Side-chain edits in a minibinder against a dipeptidylpeptidase IV N-terminal domain-containing protein

A site that mixes exposed strand backbone, nonpolar side chains and scattered charges requires a binder to pair hydrogen bonds and cover greasy surface without stranding charged groups. Here the site belonged to a dipeptidylpeptidase IV N-terminal domain-containing protein from an Acidobacteriota bacterium, and the binder had 81 residues. All structures, and all gains or losses in binding, were computed rather than measured.

Target sequence, possibly a single domain: MRPWSLPLDGEELRTRRRRRPRLLQHRIAFNRIGPIRTGLFIADADGRNEKSVLPAESLDYNASFSSDGRWIIFTSERAGSADIYWVHPDGSGLERLTSDPAYEDQAALSPDGSTLAFVSTRGSGMADIWLLDLATRGYRNLTNHPSNFRPSWSVPLGVD

Starting binder: MSLLEEGAERFGIKLRRRKGGRITLVIPRNPEFALEVRDFLRRVLEELRRKHPNVEVDVIFVDDPDDLDDVIDEWSPEDVE

Backbone model:
């Protein structure tokens, strides 16, 4: 119980009435898993205009759009370990962004597109949050940074 | 506990059924459970291959699954196809 908490506002009960027109707002990236075909797909937010982006013979998951819509970032095991990839929505430009044999997943690209944040078990074998600078391809373990400041998923990199 | 019950209870995975019977799993992203969700998806794939060889499942990862609930309610297989 939260005795110092404010009661729930009745406005929350009506937020569903604020559904926006969905046809042109954004797209959804998703994975289709089946016994014959698996793959990366996109569709409009309302489910229309479904397109296959990449066929896959491996487990692919955790697909999401970059904030500018130019990239789909996803985890794939096509190289034998779970690694982060990106690809354009038209299927071009597929690139493996991480290649450590450790488990790597849960990637998010910074809003300016310069930095990839992701979970990795590289190093000690424990899951830490890492950053990849896409221009230099340098890695940094965010959870090992000595700091009294609060780390953030927001990019550009949180410097002192 | 069935796979569907485990997914909902452990990971907050929501199950949606679209027109035409296609199942959609809506998975909230949570770094704390990344490996476990990946293992869960492997088990889903294995069960599909063994028990349901003609079924496909869509998997959508989201930051806030409640926002997608409004969108998913409007998804229709006839609108896609």
């Amino acid at each position: 119980m939260r005795p110092w908490s404010l009661p729930l506002d009745g406005e929350e009960l009506r937020t569903r009435r604020r559904r926006r027109p969905r046809l042109l707002q954004h797209r959804i990236a998703f994975n289709r898993i089946g016994p014959i075909r698996t793959g990366l797909f996109i569709a409009d937010a309302d489910g229309r205009n479904e397109k296959s982006v990449l066929p896959a013979e491996s487990l692919d998951y955790n697909a999401s759009f970059s904030s500018d819509g130019r990239w789909i970032i996803f985890t794939s095991e096509r190289a034998g370990s779970a690694d982060i990839y990106w690809v354009h929505p038209d299927g071009s430009g597929l690139e493996r962004l991480t290649s450590d044999p450790a488990y790597e997943d849960q990637a998010a690209l910074s809003p300016d597109g310069s930095t990839l944040a992701f979970v990795s078990t590289r190093g000690s074998g424990m899951a830490d949050i890492w950053l990849l600078d896409l221009a230099t391809r340098g890695y940094r373990n965010l959870t090992n940074h000595p700091s009294n400041f609060r780390p953030s998923w927001s990019v550009p990199l949180g410097v002192d | 506990m069935s796979l569907l019950e485990e997914g909902a209870e452990r990971f907050g995975i929501k199950l949606r059924r679209r027109k035409g019977g296609r199942i959609t799993l809506v998975i909230p992203r949570n770094p704390e459970f990344a490996l476990e969700v990946r293992d869960f998806l492997r088990r889903v794939l294995e069960e599909l291959r063994r028990k349901h060889p003609n079924v496909e499942v869509d998997v959508i990862f989201v930051d806030d699954p409640d926002d997608l609930d409004d969108v998913i309610d409007e998804w229709s297989p006839e609108d896609v196809e």

In the starting model, Val57 and Val59 in the binder's third strand paired backbones with target Ile33 and Asn31. The binder's second helix lay against target Tyr61, Glu77 and Tyr103, and its loop residue Trp75 reached target Phe30.

Variant p.Leu35Ile + p.Val71Trp scored level with the starting design. In the second helix, isoleucine kept leucine's contact with target Tyr103. In the third, valine had grazed target Ala45 and Asp46, whereas tryptophan reached target Ile28. The extra nonpolar contact brought no net gain, and neither edit was kept.

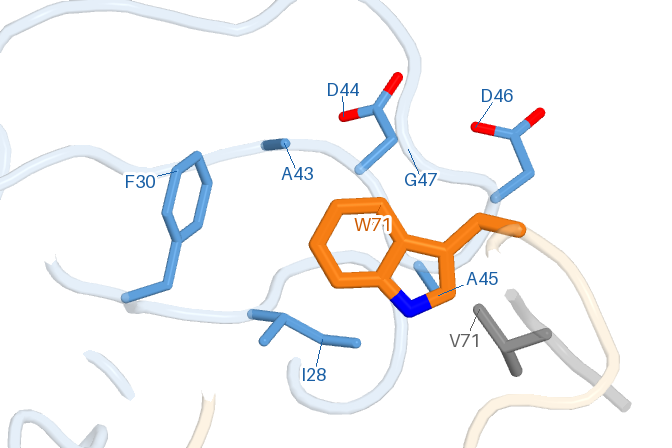
Edit p.Val71Trp near target Ile28, Ala45 and Asp46, with the old side chain gray, the new one orange and target residues blue. The close-ups each come from a single predicted structure, whose polar contacts are dashed; the text goes by what most predictions agree on, which may be fewer bonds.

The single edit p.Val71Gln was computed to be neutral and was set aside. The polar amide only brushed target Ala45, leaving this third-helix position at the margin of the interface.

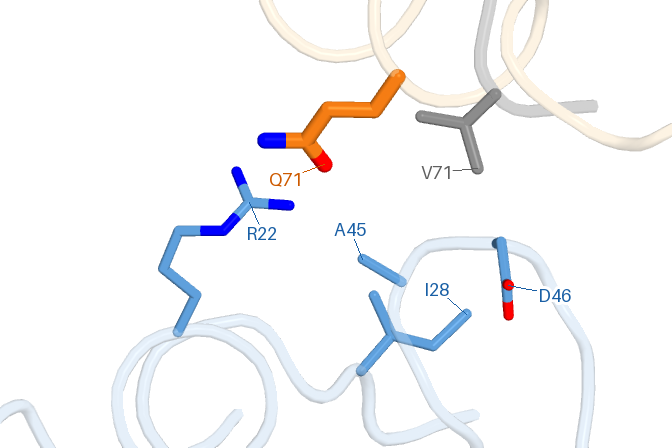
Edit p.Val71Gln beside target Ile28, Ala45 and Asp46.

With p.Arg42Leu, the design again scored about the same. This second-helix position exchanged a salt bridge to target Glu77 for nonpolar contact with target Leu59, while binder Ala34 stopped resting against target Tyr103. Gain and loss may have balanced, and arginine stayed.

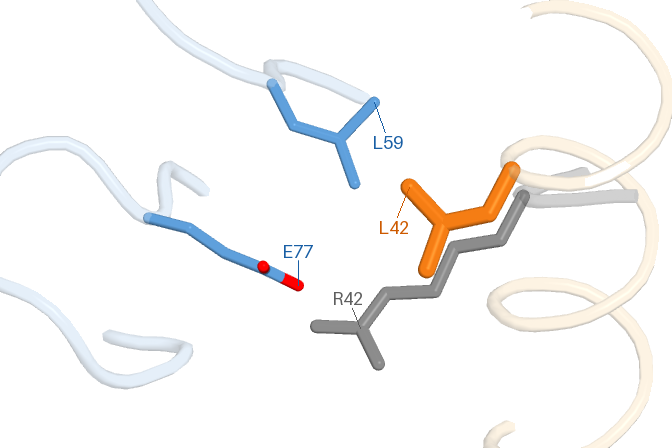
Edit p.Arg42Leu with target Leu59 and Glu77.

Variant p.Trp75Asn made no appreciable computed difference and was not adopted. Tryptophan had lain against target Phe30, Asp46 and Gly47 and hydrogen-bonded to the Asp46 backbone. Asparagine held no lasting contact, and the binder shifted. The contacts did not explain why removing so large a ring cost so little.

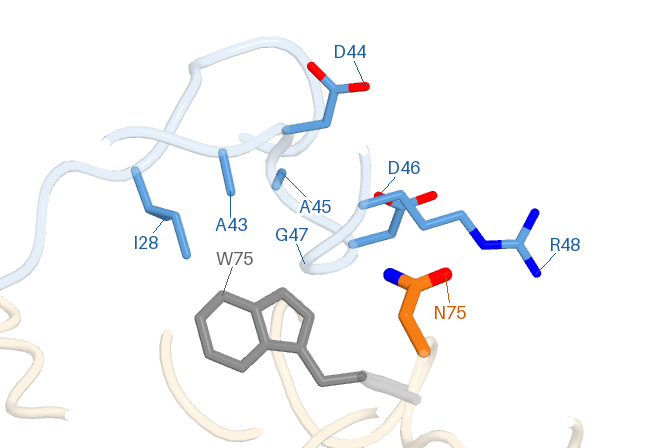
Edit p.Trp75Asn near target Ile28, Asp46 and Gly47.

The pair p.Val55Ile + p.Val59Ile scored above the start and became the best design so far. Binder loop residue 55 still skimmed target Ile33, Gly34 and Pro35, and strand residue 59 kept its backbone pairing with target Asn31 and its contact with Ile33. Elsewhere, binder Glu56 traded packing for a salt bridge with target Arg32, binder Trp75 gained target Ala43, and binder Arg49 left target Pro35. Isoleucine keeps valine's branching and may have filled space better, but neither edit could be credited alone.

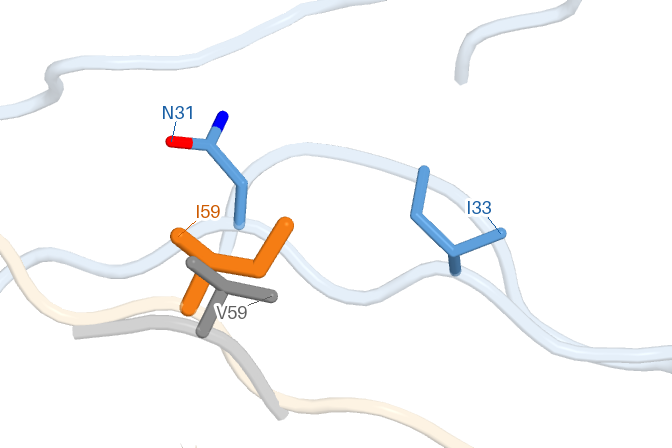
Edit p.Val59Ile beside target Asn31 and Ile33.

Variant p.Pro31Arg + p.Leu35Glu + p.Trp75Phe scored far below the best design so far and was dropped. In the loop before the second helix, arginine added target Val119 to proline's contact with Ile129. Glutamate placed a charge against target Tyr103, where leucine had been. Phenylalanine lost tryptophan's hold on target Ile28, Phe30, Ala43, Ala45 and Gly47, and the binder moved. Since removing tryptophan had earlier been tolerated, partial burial of the carboxylate was a plausible, unproven contributor.

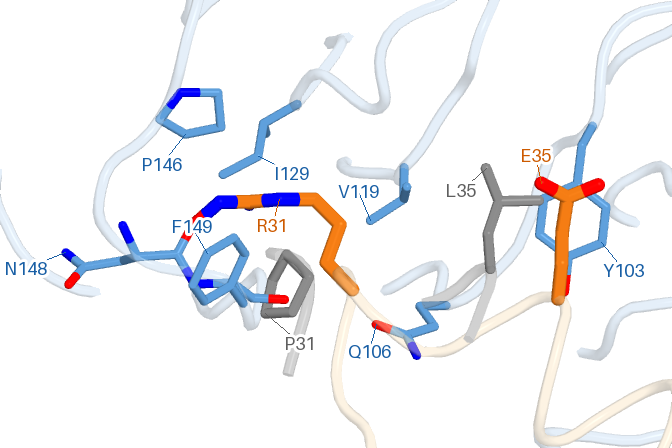
Edits p.Pro31Arg + p.Leu35Glu near target Tyr103, Val119 and Ile129.

The combination p.Arg29Tyr + p.Ala34Leu + p.Arg42Lys was computed to be strongly unfavorable and was discarded. Binder loop residue Arg29 had hydrogen-bonded to target Asn62 and the Ala63 backbone; tyrosine instead leaned on target Gln106 and Arg150. Leucine touched more target surface than alanine but lost its backbone hydrogen bond to target Tyr103. Lysine preserved the contacts with target Leu59 and Glu77. Replacing directional bonds with bulk may have caused both the loss and an accompanying shift of the binder.

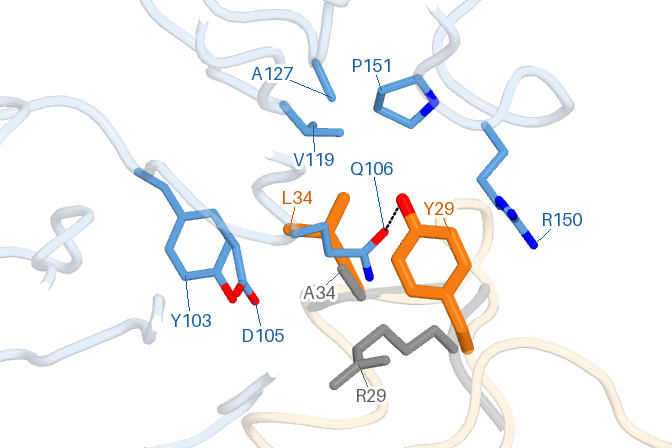
Edits p.Arg29Tyr + p.Ala34Leu among target Tyr103, Gln106, Val119 and Arg150.

Variant p.Ser76Asn was computed to be favorable and was carried forward. Serine in this binder loop had no stable partner, whereas asparagine paired its backbone with that of target Asp46. Binder Glu56 also regained packing against target Arg32. Because the new bond involved main-chain atoms, asparagine probably helped by favoring a suitable loop shape.

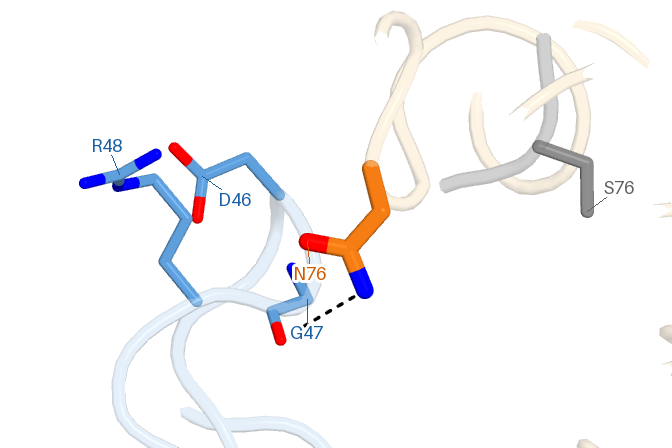
Edit p.Ser76Asn alongside target Asp46, Gly47 and Arg48.

Introducing p.Val71Met gave a variant that scored below the best design so far, so valine stayed. Valine had no persistent target contact in this background. Methionine reached target Ile28, but binder Glu56 lost its salt bridge to target Arg32. Tryptophan had reached the same isoleucine without net penalty, so that contact alone did not explain the decline.

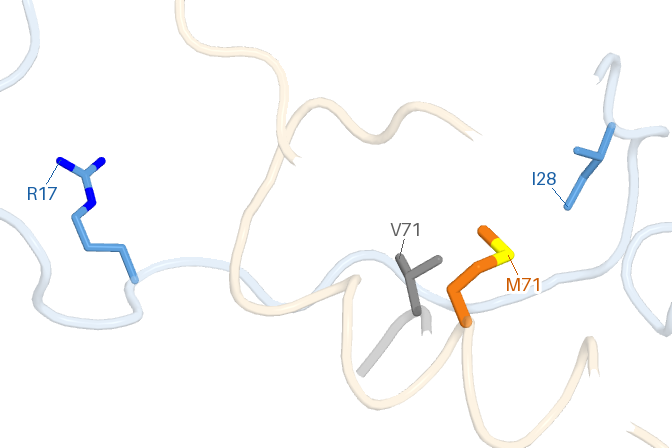
Edit p.Val71Met near target Arg17 and Ile28.

Variant p.Asn54Gly + p.Ile60Phe + p.Glu78Ala scored far below the best design so far and was rejected. Glycine, like asparagine, only skirted target Pro35 from a loop. Phenylalanine in the third strand added target Ile28 to the existing Phe30 contact, while alanine removed a loop salt bridge to target Arg48. Binder Asp63 gained a salt bridge to target Arg150, but binder Ile59 and Asn76 lost, respectively, packing with target Ile33 and backbone pairing with target Asp46. Lost charge pairing, crowding by the ring or a looser loop could each have contributed.

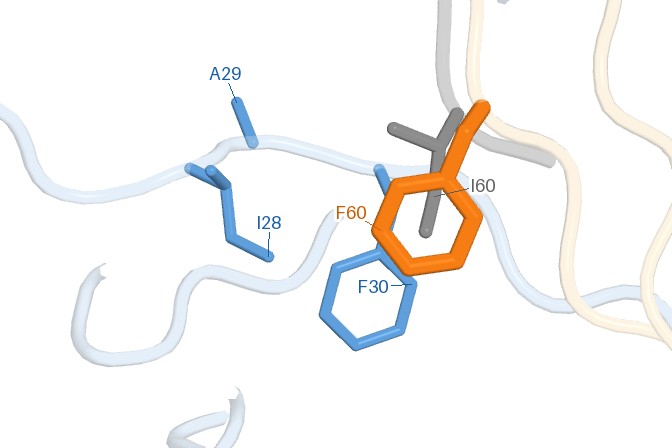
Edit p.Ile60Phe beside target Ile28, Ala29 and Phe30.

On its own, p.Val57Lys was computed to be highly unfavorable and was not kept. Lysine retained the backbone pairing with target Ile33 and also lay against that residue. The binder shifted, its Arg49 engaging target Ile33 through Pro35, while its Trp75 left target Ala43 and its Asn76 lost the bond to target Asp46. A long, charged side chain probably suited this nonpolar strand position less well than compact, branched valine.

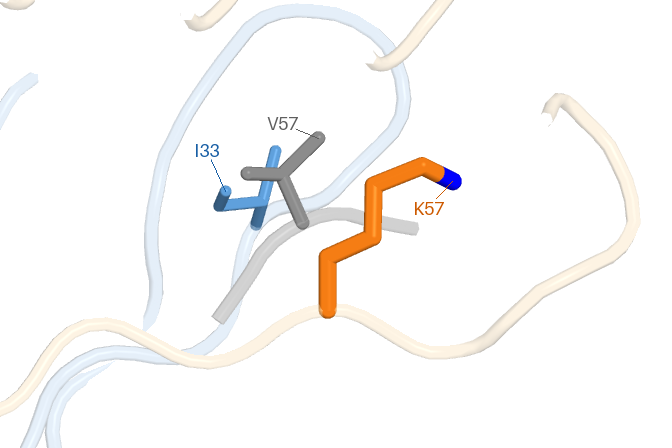
Edit p.Val57Lys next to target Ile33.

The pair p.Arg38Ile + p.Ile60Arg scored far below the best design so far and was also dropped. In the second helix, isoleucine kept contact with target Tyr61 but gave up Tyr103 and the Glu77 salt bridge. In the third strand, arginine touched target Ile28 instead of Phe30. The binder moved, and its losses included the Ala34 hydrogen bond to target Tyr103. Removing a paired charge and adding one on nonpolar surface were both plausible costs.

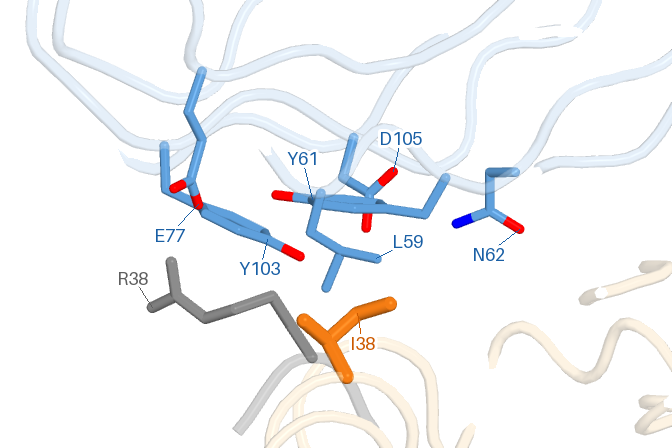
Edit p.Arg38Ile among target Tyr61, Glu77 and Tyr103.

Variant p.Leu15Ile + p.Pro31Arg + p.Leu45Arg scored above the best design so far and replaced it. Binder residue 15, in the first strand, stayed off the target, and Arg31 touched target Val119 and Ile129 as proline had. In the second helix, residue 45 left target Ile33 to lie along target Ser58 and Leu59 and hydrogen-bond to the Glu57 backbone. Arginine's long stem and polar tip suited that combination and may have explained the gain, although no edit was isolated and binder Asp58 drew near the like-charged target Glu50. Evidently p.Pro31Arg was not harmful in every setting.

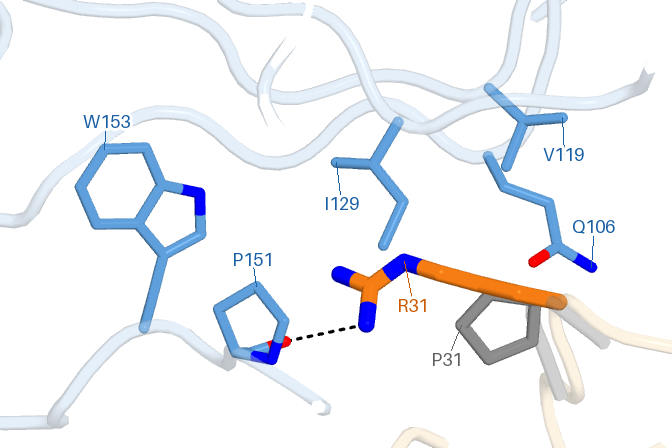
Edit p.Pro31Arg near target Gln106, Val119 and Ile129.

For p.Glu74Ser + p.Asn76His, the computed outcome was essentially unchanged, and neither edit was retained. Binder residue 74, in the third helix, remained peripheral. Histidine preserved the backbone pairing with target Asp46 and the contact with Gly47, adding a hydrogen bond to the latter's backbone. This fitted the idea that main-chain placement mattered more here than the amide itself.

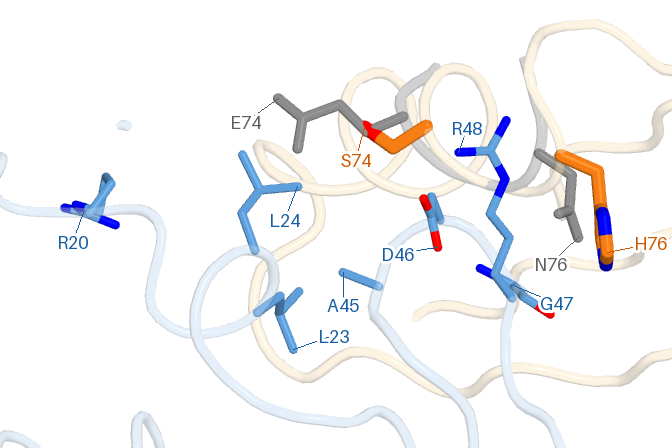
Edits p.Glu74Ser + p.Asn76His near target Leu23, Ala45, Asp46 and Gly47.

Variant p.Ile59Asn + p.Phe61Gln + p.Asn76Val was computed to be strongly unfavorable and was discarded. The new third-strand amides made additional hydrogen bonds to target backbone, but binder residue 59 lost target Ile33, and binder residue 61 no longer set a ring against target Tyr61. Valine lost the loop contacts with target Asp46 and Gly47. The binder was repositioned, and its Arg29 left target Asn62 and Ala63. The new polar bonds, which must compete with water, apparently did not repay these losses.

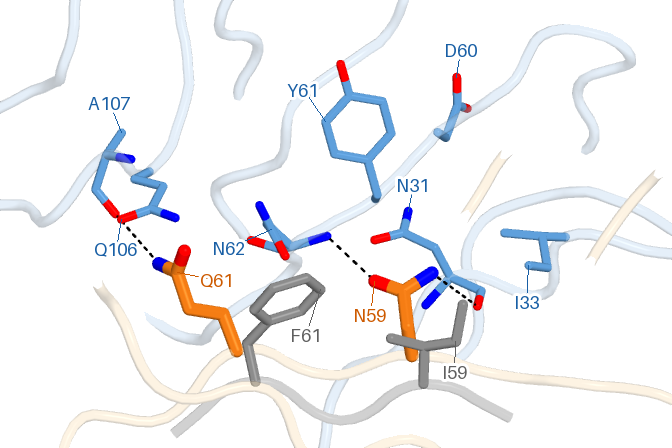
Edits p.Ile59Asn + p.Phe61Gln among target Asn31, Ile33, Tyr61, Asn62 and Gln106.

The combination p.Arg42Lys + p.Pro53Leu + p.Asn54Asp scored on a par with the best design so far and was not adopted. Lysine reproduced arginine's contacts with target Leu59 and Glu77. In the loop, leucine lost proline's faint contact with target Pro35, while aspartate kept asparagine's. The earlier large loss involving p.Arg42Lys therefore more likely arose from its companion edits.

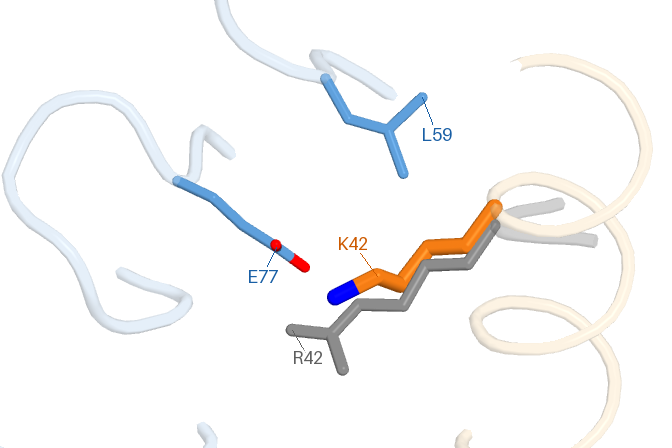
Edit p.Arg42Lys with target Leu59 and Glu77.

Variant p.Ile59Gln was computed to be neutral, and isoleucine stayed. Glutamine kept the backbone pairing with target Asn31 and rested against that residue instead of Ile33, while binder Arg22 lost a salt bridge to target Glu50. This strand position could thus accept at least one polar side chain.

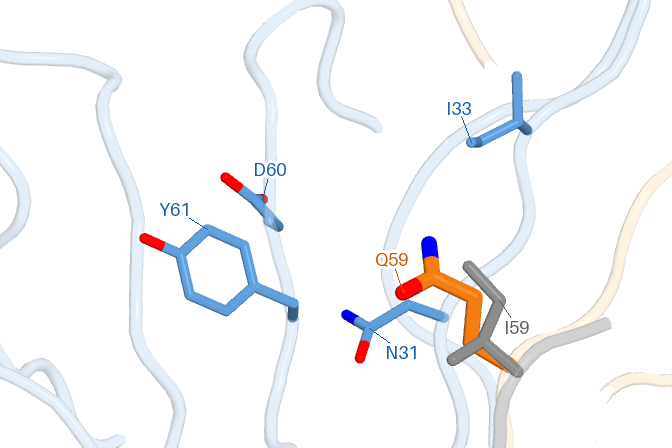
Edit p.Ile59Gln near target Asn31, Ile33 and Tyr61.

The best design overall carried p.Leu15Ile + p.Pro31Arg + p.Leu45Arg + p.Val55Ile + p.Val59Ile + p.Ser76Asn. It scored far above the start, and its interface was predicted with confidence.

Final binder: MSLLEEGAERFGIKIRRRKGGRITLVIPRNREFALEVRDFLRRVREELRRKHPNIEVDIIFVDDPDDLDDVIDEWNPEDVE

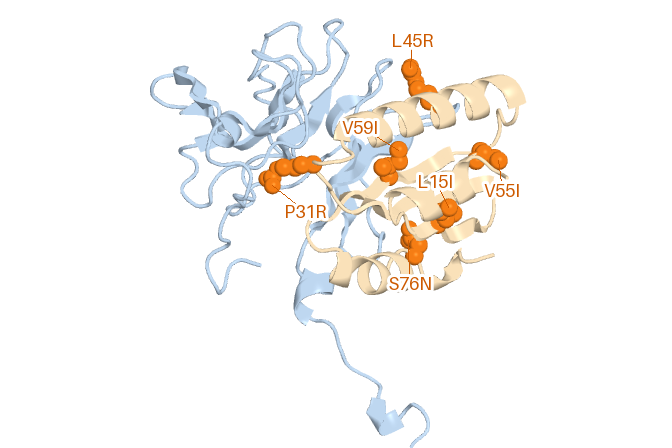
The whole final complex, with the target pale blue, the binder pale orange and side chains that differ from the start as orange spheres.

Overall, the predictions favored a binder strand pairing through positions 57 and 59 with target Ile33 and Asn31, with valine at 57, isoleucine or glutamine at 59, isoleucine at 60 and an aromatic ring at 61. They favored keeping binder Arg29 for hydrogen bonds to target Asn62 and Ala63, a small residue at 34, a nonpolar one at 35, and Arg38 against target Tyr61, Tyr103 and Glu77. Arginine at binder position 45 accompanied a gain, asparagine or histidine at 76 supported backbone pairing with target Asp46, and binder Glu78 complemented target Arg48. Apart from those at 57, 59 and 76, these preferences rested on combined edits.

Binder position 42 was tolerant, Trp75 was replaceable in the starting design despite its broad contacts, and larger side chains at 71 offered nothing. The predictions argued against lysine at 57 and methionine at 71 and, less certainly, against charge at 35 or 60 and against trading established hydrogen bonds or salt bridges at 29, 34, 38 and 78 for less polar side chains.